Side-chain replacements in a minibinder against a cyanobacterial DUF2949 protein

The target, a DUF2949 domain-containing protein from Cyanophyceae: MTSPLLSRLVSFVQTEFGVSNEEVATAFHHHDSATQLPMILWQYGFITTPQLDALFAWLERARFRSVEG

The starting minibinder, 84 residues long: SLRGRVELVIRVLRRAAGYLPPPAAKILLELAEEFDQKLDEIKTIKDVEKIANKYLALLKDENAKNFVTDLVLYIAGKRDPNNQ

The target site is helical. It offers a hydrophobic surface made of Met39, Trp42, Leu52 and Phe56, with Thr49, Pro50 and the acidic Asp53 and Glu60 alongside. The binder meets it with helix 1, helix 4 and the loop after helix 4. All structures and binding effects here are computed estimates, which only experiments could confirm.

Each design is made from, and compared with, the best one so far, called the parent. Residues belong to the binder unless marked as the target's.

How does p.Asp70Phe/p.Leu71Trp/p.Asp80Asn, in helix 4 and the following loop, compare with the starting design?

Result: It is predicted to bind much worse, and no reliable complex emerges. In the parent, Asp70 and Leu71 rest against target Trp42, while Asp80 hydrogen-bonds to target Thr49. Two new aromatic rings may crowd the tryptophan, although no single replacement can be blamed.

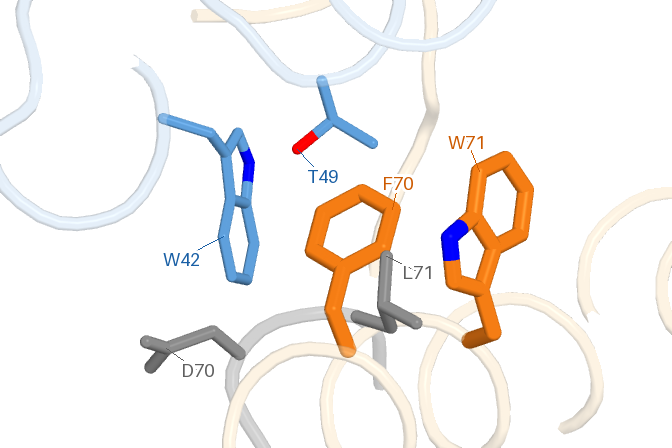
Close-up of p.Asp70Phe/p.Leu71Trp, with old side chains gray, new ones orange, and target Trp42 and Thr49 blue. Dashes in these pictures mark polar contacts in a single prediction; only those that persist from model to model count as bonds in the text.

What does p.Val12Tyr do in helix 1?

Result: The design is predicted to bind much worse. Val12 sits against target Asp53, whereas the tyrosine version cannot be placed with confidence. A long ring ending in a polar hydroxyl may be hard to accommodate here.

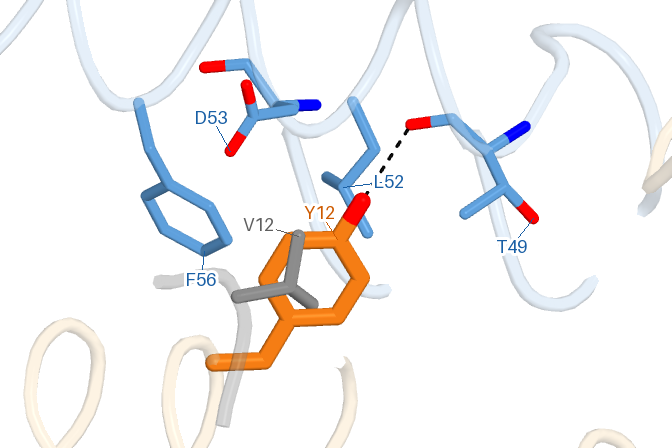
The p.Val12Tyr replacement beside target Thr49, Leu52, Asp53 and Phe56.

How does p.Val12Phe/p.Arg79Gly fare?

Result: Predicted binding is about the same, and the parent stays. Phe12 reaches beyond target Asp53 to target Thr49, Leu52 and Phe56, and the binder shifts. In the loop, Gly79 gives up arginine's packing and backbone hydrogen bond with target Trp42. Gains and losses may cancel. That phenylalanine is accommodated suggests tyrosine's difficulty involves its hydroxyl.

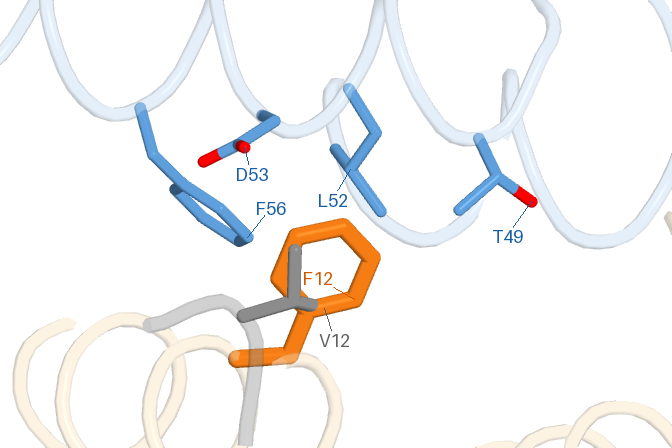
The p.Val12Phe replacement beside target Thr49, Leu52, Asp53 and Phe56.

What follows from p.Val12Ile/p.Arg15Lys/p.Asp36Glu, in helices 1 and 2?

Result: This design is predicted to bind better and becomes the parent. Ile12 adds contact with target Thr49 and Leu52. Lys15 stays against target Phe56 but loses arginine's hydrogen bond to that backbone, and its salt bridge goes to target Asp53 instead of Glu60. Position 36 makes no lasting target contact in either form, so the helix 1 replacements are the likelier contributors.

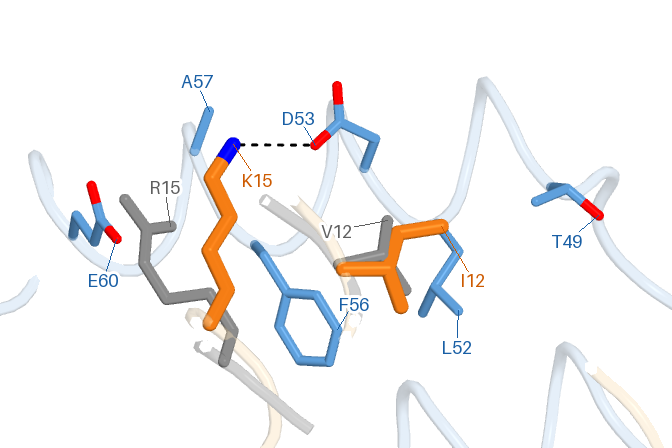
View of p.Val12Ile/p.Arg15Lys with target Thr49, Leu52, Asp53, Phe56 and Glu60.

What is the effect of p.Leu8Ala/p.Asp70Ala, one in each interface helix?

Result: The pair is predicted to bind worse. Leu8 covers target Thr49, Pro50 and Asp53, but Ala8 only grazes the threonine. Ala70 likewise just brushes target Trp42 and Gln43, where aspartate lies against the tryptophan. Lost packing at either position could account for the decline.

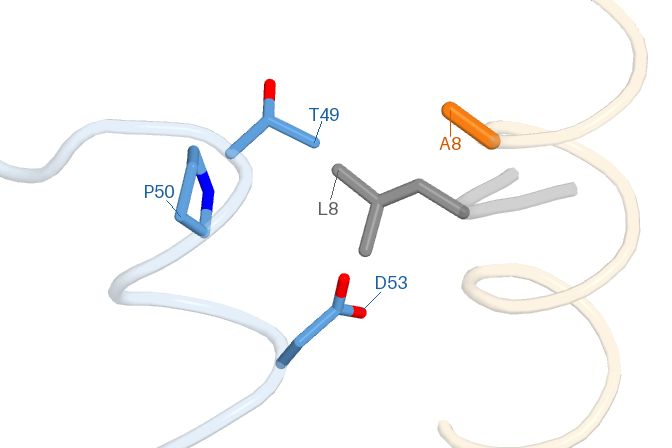
The p.Leu8Ala replacement facing target Thr49, Pro50 and Asp53.

How does p.Ala16Gln/p.Leu71Gly compare with the parent?

Result: It is predicted to bind worse. In helix 1, Gln16 keeps alanine's contact with target Phe56 and adds target Met39, but Gly71 scarcely reaches target Trp42. Glycine removes leucine's hydrophobic surface and tends to destabilize helices, which may outweigh any gain at position 16.

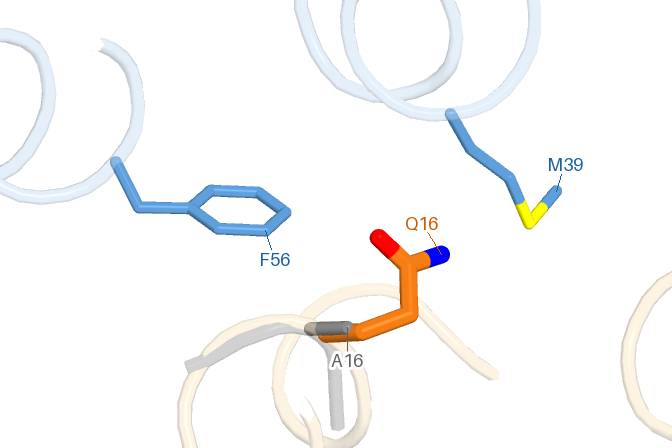
The p.Ala16Gln replacement near target Met39 and Phe56.

What happens with p.Arg11Glu/p.Lys15Glu/p.Asn82Arg?

Result: Much worse binding is predicted, with no dependable pose. The parent's Arg11 and Lys15 both form salt bridges from helix 1 to target Asp53, so glutamates probably turn attraction into repulsion. Asn82, in the terminal loop, has no steady contact to lose.

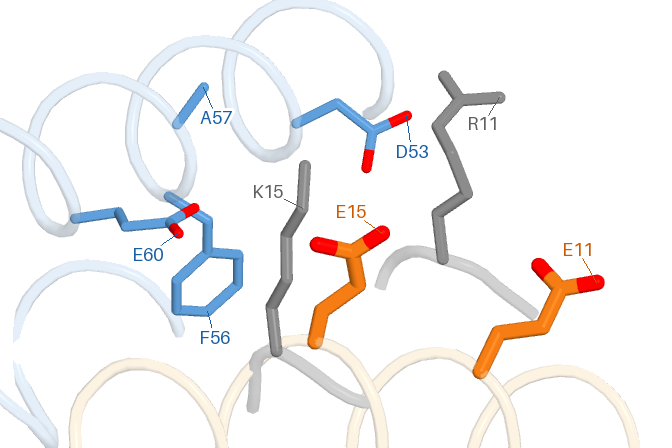
View of p.Arg11Glu/p.Lys15Glu with target Asp53, Phe56 and Glu60.

Where does p.Arg11Asp/p.Phe67Leu stand?

Result: This design is predicted to bind worse. Asp11 puts a negative charge close to target Asp53 in place of a salt bridge. In helix 4, Leu67 keeps phenylalanine's contacts with target Met39 and Trp42 but loses target Leu52. Charge repulsion is a plausible cause, though the two effects are not separated.

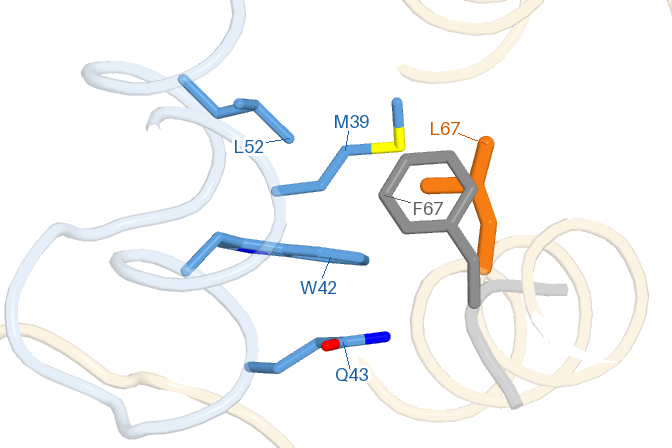
The p.Phe67Leu replacement among target Met39, Trp42, Gln43 and Leu52.

What does p.Tyr19Leu do at the end of helix 1?

Result: The leucine version is predicted to bind worse. Tyr19 lies against target Thr35 and Phe56, while Leu19 keeps the phenylalanine and exchanges the threonine for target Met39. The broad aromatic ring seems to cover this part of the site better than a shorter, branched chain.

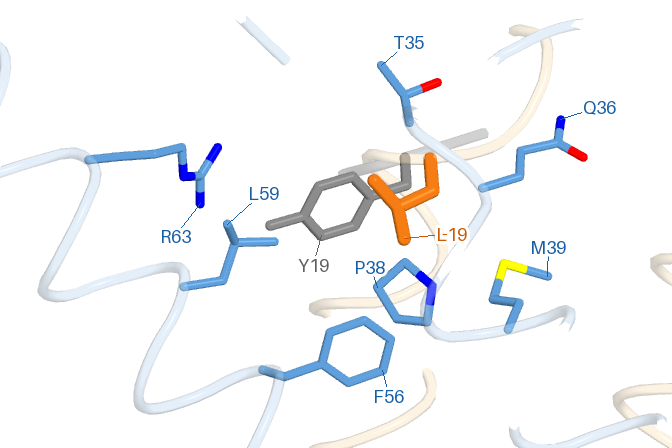
The p.Tyr19Leu replacement with target Thr35, Gln36, Met39 and Phe56.

How does p.Ile12Tyr/p.Ala16Val/p.Phe67Ile fare?

Result: It is predicted to bind much worse and finds no convincing placement. In the parent, Ile12 meets target Thr49, Leu52 and Asp53, Ala16 meets target Phe56, and Phe67 meets target Met39, Trp42 and Leu52. Tyr12 is the leading suspect because it is damaging alone, but the other replacements may contribute.

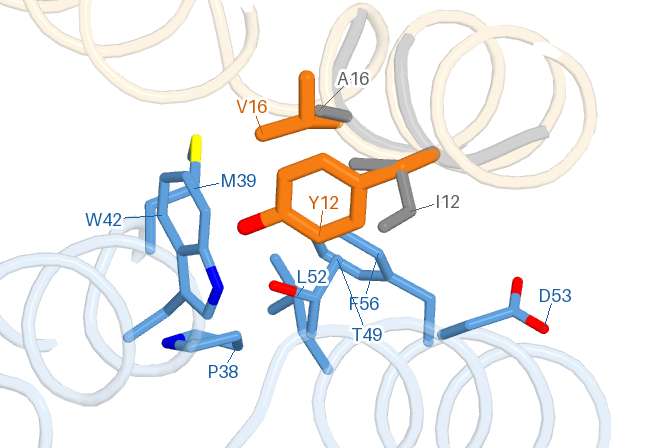
View of p.Ile12Tyr/p.Ala16Val laid onto the parent's pose, with target Met39, Leu52, Asp53 and Phe56.

What comes of p.Leu8Phe/p.Lys15Asn?

Result: Worse binding is predicted. Phe8 retains target Thr49 and Asp53 but loses target Pro50. Asn15 still touches target Phe56, yet a neutral amide cannot replace lysine's salt bridge to target Asp53. Either loss may matter, and new contacts elsewhere on helix 1 apparently do not compensate.

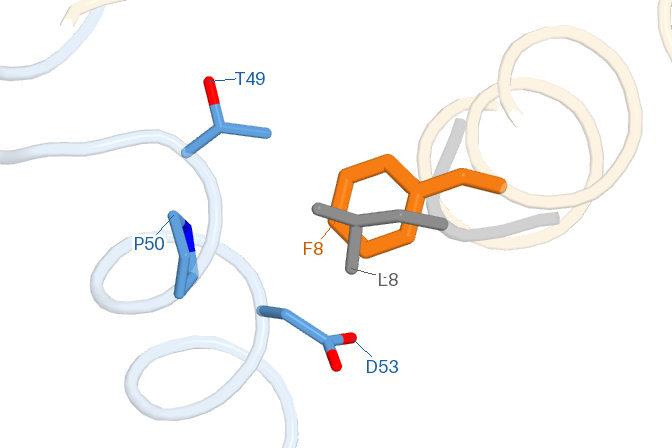
The p.Leu8Phe replacement facing target Thr49, Pro50 and Asp53.

What do the neighboring replacements p.Lys15Ile/p.Ala16Val do?

Result: The design is predicted to bind much worse, leaving no trustworthy complex to inspect. Isoleucine removes the charge that pairs with target Asp53, and valine adds bulk where alanine meets target Phe56. Both branch close to the backbone, which may also unsettle helix 1.

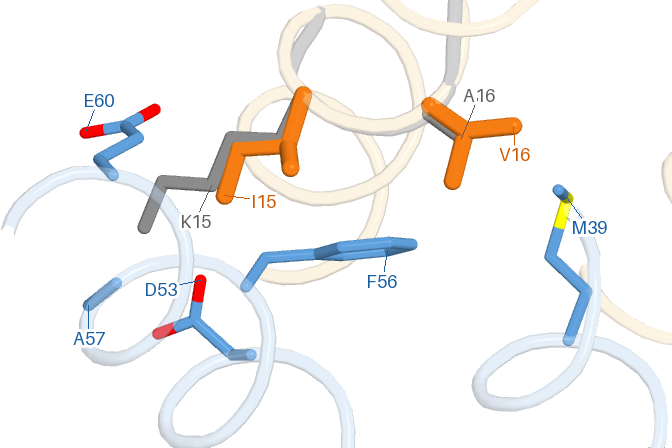
View of p.Lys15Ile/p.Ala16Val laid onto the parent's pose, with target Met39, Asp53, Phe56 and Glu60.

How does p.Ile12Gln/p.Lys15Ile/p.Leu20Phe compare?

Result: It is predicted to bind much worse, and its pose is uncertain. Gln12 brings a polar group to a position facing target Leu52, Ile15 cannot pair with target Asp53, and Phe20 enlarges a loop residue that touches target Met39. Ile15 recurs from the preceding design, which is suggestive but does not isolate it.

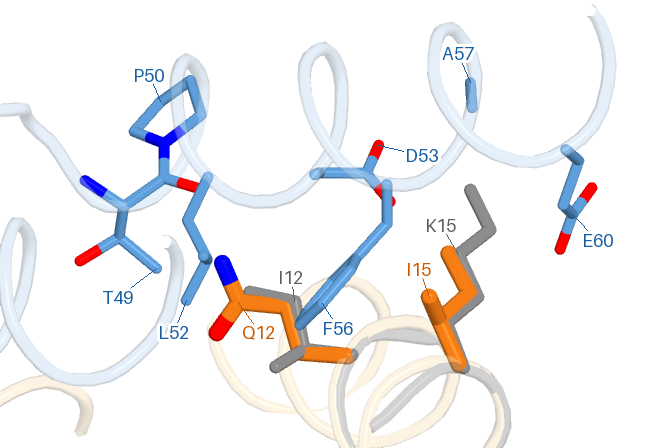
View of p.Ile12Gln/p.Lys15Ile laid onto the parent's pose, with target Thr49, Leu52, Asp53 and Phe56.

What is the effect of p.Leu8Gln/p.Asp70Arg/p.Arg79Tyr?

Result: This combination is predicted to bind worse. Gln8 keeps only a glancing contact with target Thr49. Arg70 lies against target Trp42 and adds target Gln43, while Tyr79 hydrogen-bonds to the target backbone at Trp42 and Gly45 instead of Trp42 and Gln43. Since those two positions stay engaged, losing Leu8's packing is the simplest explanation.

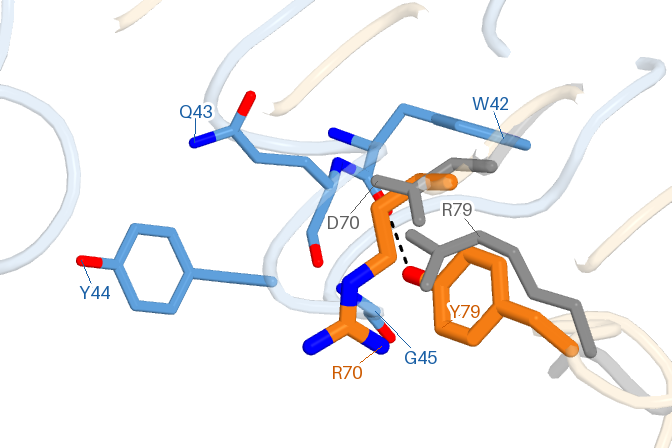
View of p.Asp70Arg/p.Arg79Tyr with target Trp42, Gln43, Tyr44 and Gly45.

What does p.Tyr74Arg do in helix 4?

Result: The arginine version is predicted to bind worse. Tyr74 rests on target Thr49. Arg74 instead lies against target Trp42 and hydrogen-bonds to the target backbone at Trp42 and Gln43, while Arg79 loses its hold on that tryptophan. The two arginines appear to compete for one spot, at the cost of tyrosine's packing.

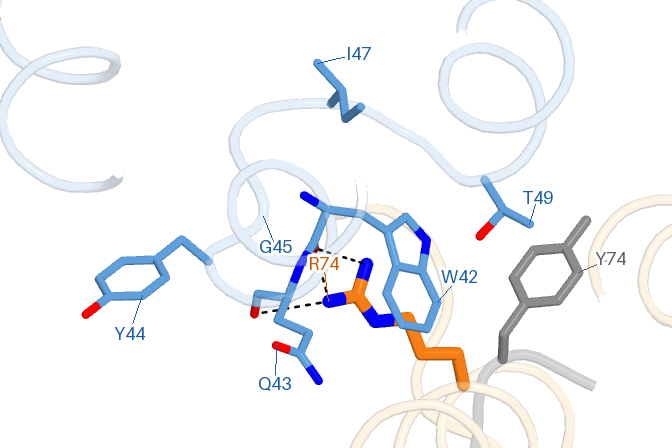
The p.Tyr74Arg replacement with target Trp42, Gln43 and Thr49.

Where does p.Ile12Val/p.Asp80Ile stand?

Result: It is predicted to bind better and becomes the parent. Val12, the starting residue, keeps target Asp53 but gives up isoleucine's contacts with target Thr49 and Leu52. Asp80 only skims target Thr49, and Ile80 has no lasting target contact. The contacts do not explain this gain.

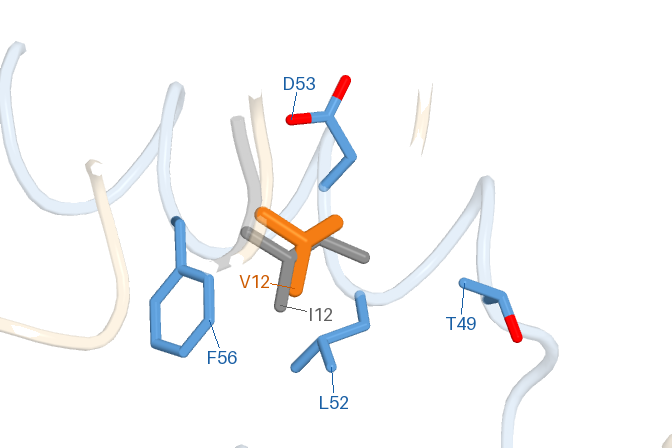
The p.Ile12Val replacement beside target Thr49, Leu52, Asp53 and Phe56.

What happens with p.Leu8Tyr/p.Arg11Lys?

Result: Much worse binding is predicted, without a reliable pose. Tyrosine may fit poorly where Leu8 meets target Thr49, Pro50 and Asp53. Lysine keeps the positive charge but may lack arginine's reach and geometry for the salt bridge to target Asp53. Either or both could be responsible.

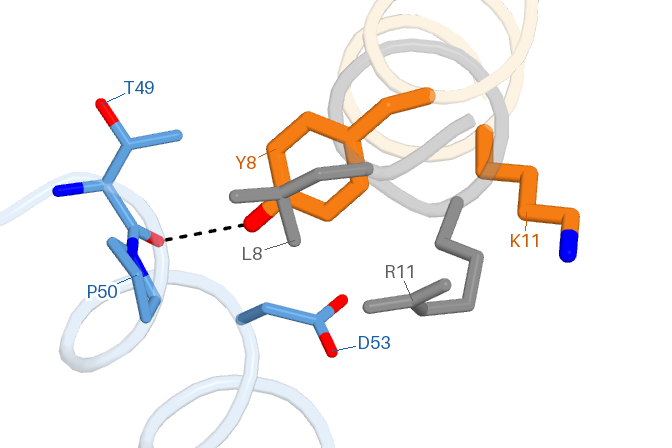
View of p.Leu8Tyr/p.Arg11Lys with target Thr49, Pro50 and Asp53.

How does p.Phe67Val fare?

Result: This design is predicted to bind much better and is carried forward. Val67 keeps target Met39 and Trp42 and releases target Leu52, which Val12 now touches. Ala16 gains target Met39, Lys15 moves its salt bridge from target Asp53 to Glu60, and Arg79 stops packing against target Trp42. The smaller side chain may let helix 1 settle more favorably. Leucine and isoleucine at 67 appear only alongside other replacements, which could mask any similar benefit.

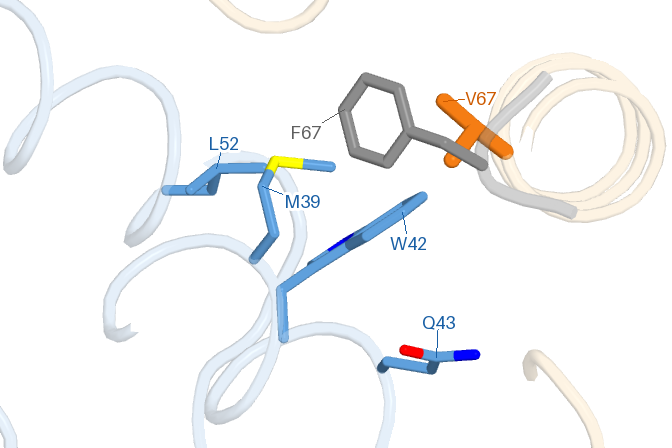
The p.Phe67Val replacement among target Met39, Trp42, Gln43 and Leu52.

The best design overall carries p.Arg15Lys/p.Asp36Glu/p.Phe67Val/p.Asp80Ile. It is predicted to bind much better than the starting design, and its interface is modelled with confidence.

Its sequence: SLRGRVELVIRVLRKAAGYLPPPAAKILLELAEEFEQKLDEIKTIKDVEKIANKYLALLKDENAKNVVTDLVLYIAGKRIPNNQ

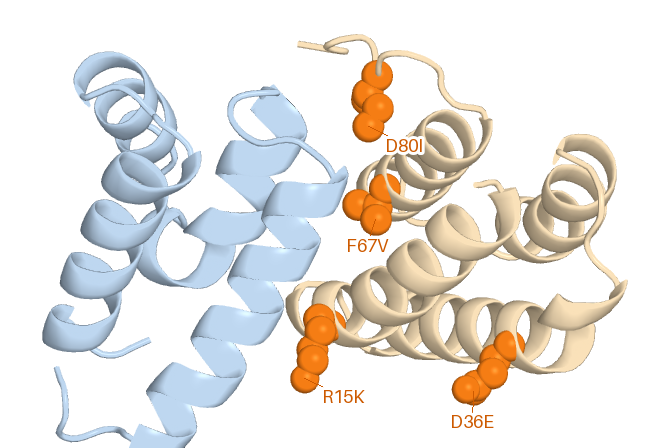
The final complex, with the target pale blue, the binder pale orange, and side chains that differ from the start as orange spheres.

On helix 1, the predictions favor positive charge facing the target's acids, with Arg11 paired to target Asp53 and Lys15 within reach of target Asp53 or Glu60. Around these they favor compact nonpolar side chains: leucine at 8 over target Thr49 and Pro50, valine at 12 by target Leu52, and alanine at 16 by target Met39 and Phe56. Tyrosine is preferred to leucine at 19, where it spans target Gln36, Pro38, Met39 and Phe56.

On helix 4, the clearest predicted preferences are for a small valine over phenylalanine at 67, against target Met39 and Trp42, and for tyrosine over arginine at 74, against target Thr49 and Pro50. The best design also keeps Asp70 and Leu71 against target Trp42, and its Asn63 hydrogen-bonds to target Gln43.

The predictions disfavor tyrosine at 12. With less certainty, because the replacements come in groups, they also argue against acids at 11 or 15, an uncharged residue at 15, small, polar or aromatic substitutes for Leu8, and either stripping or crowding positions 70 and 71.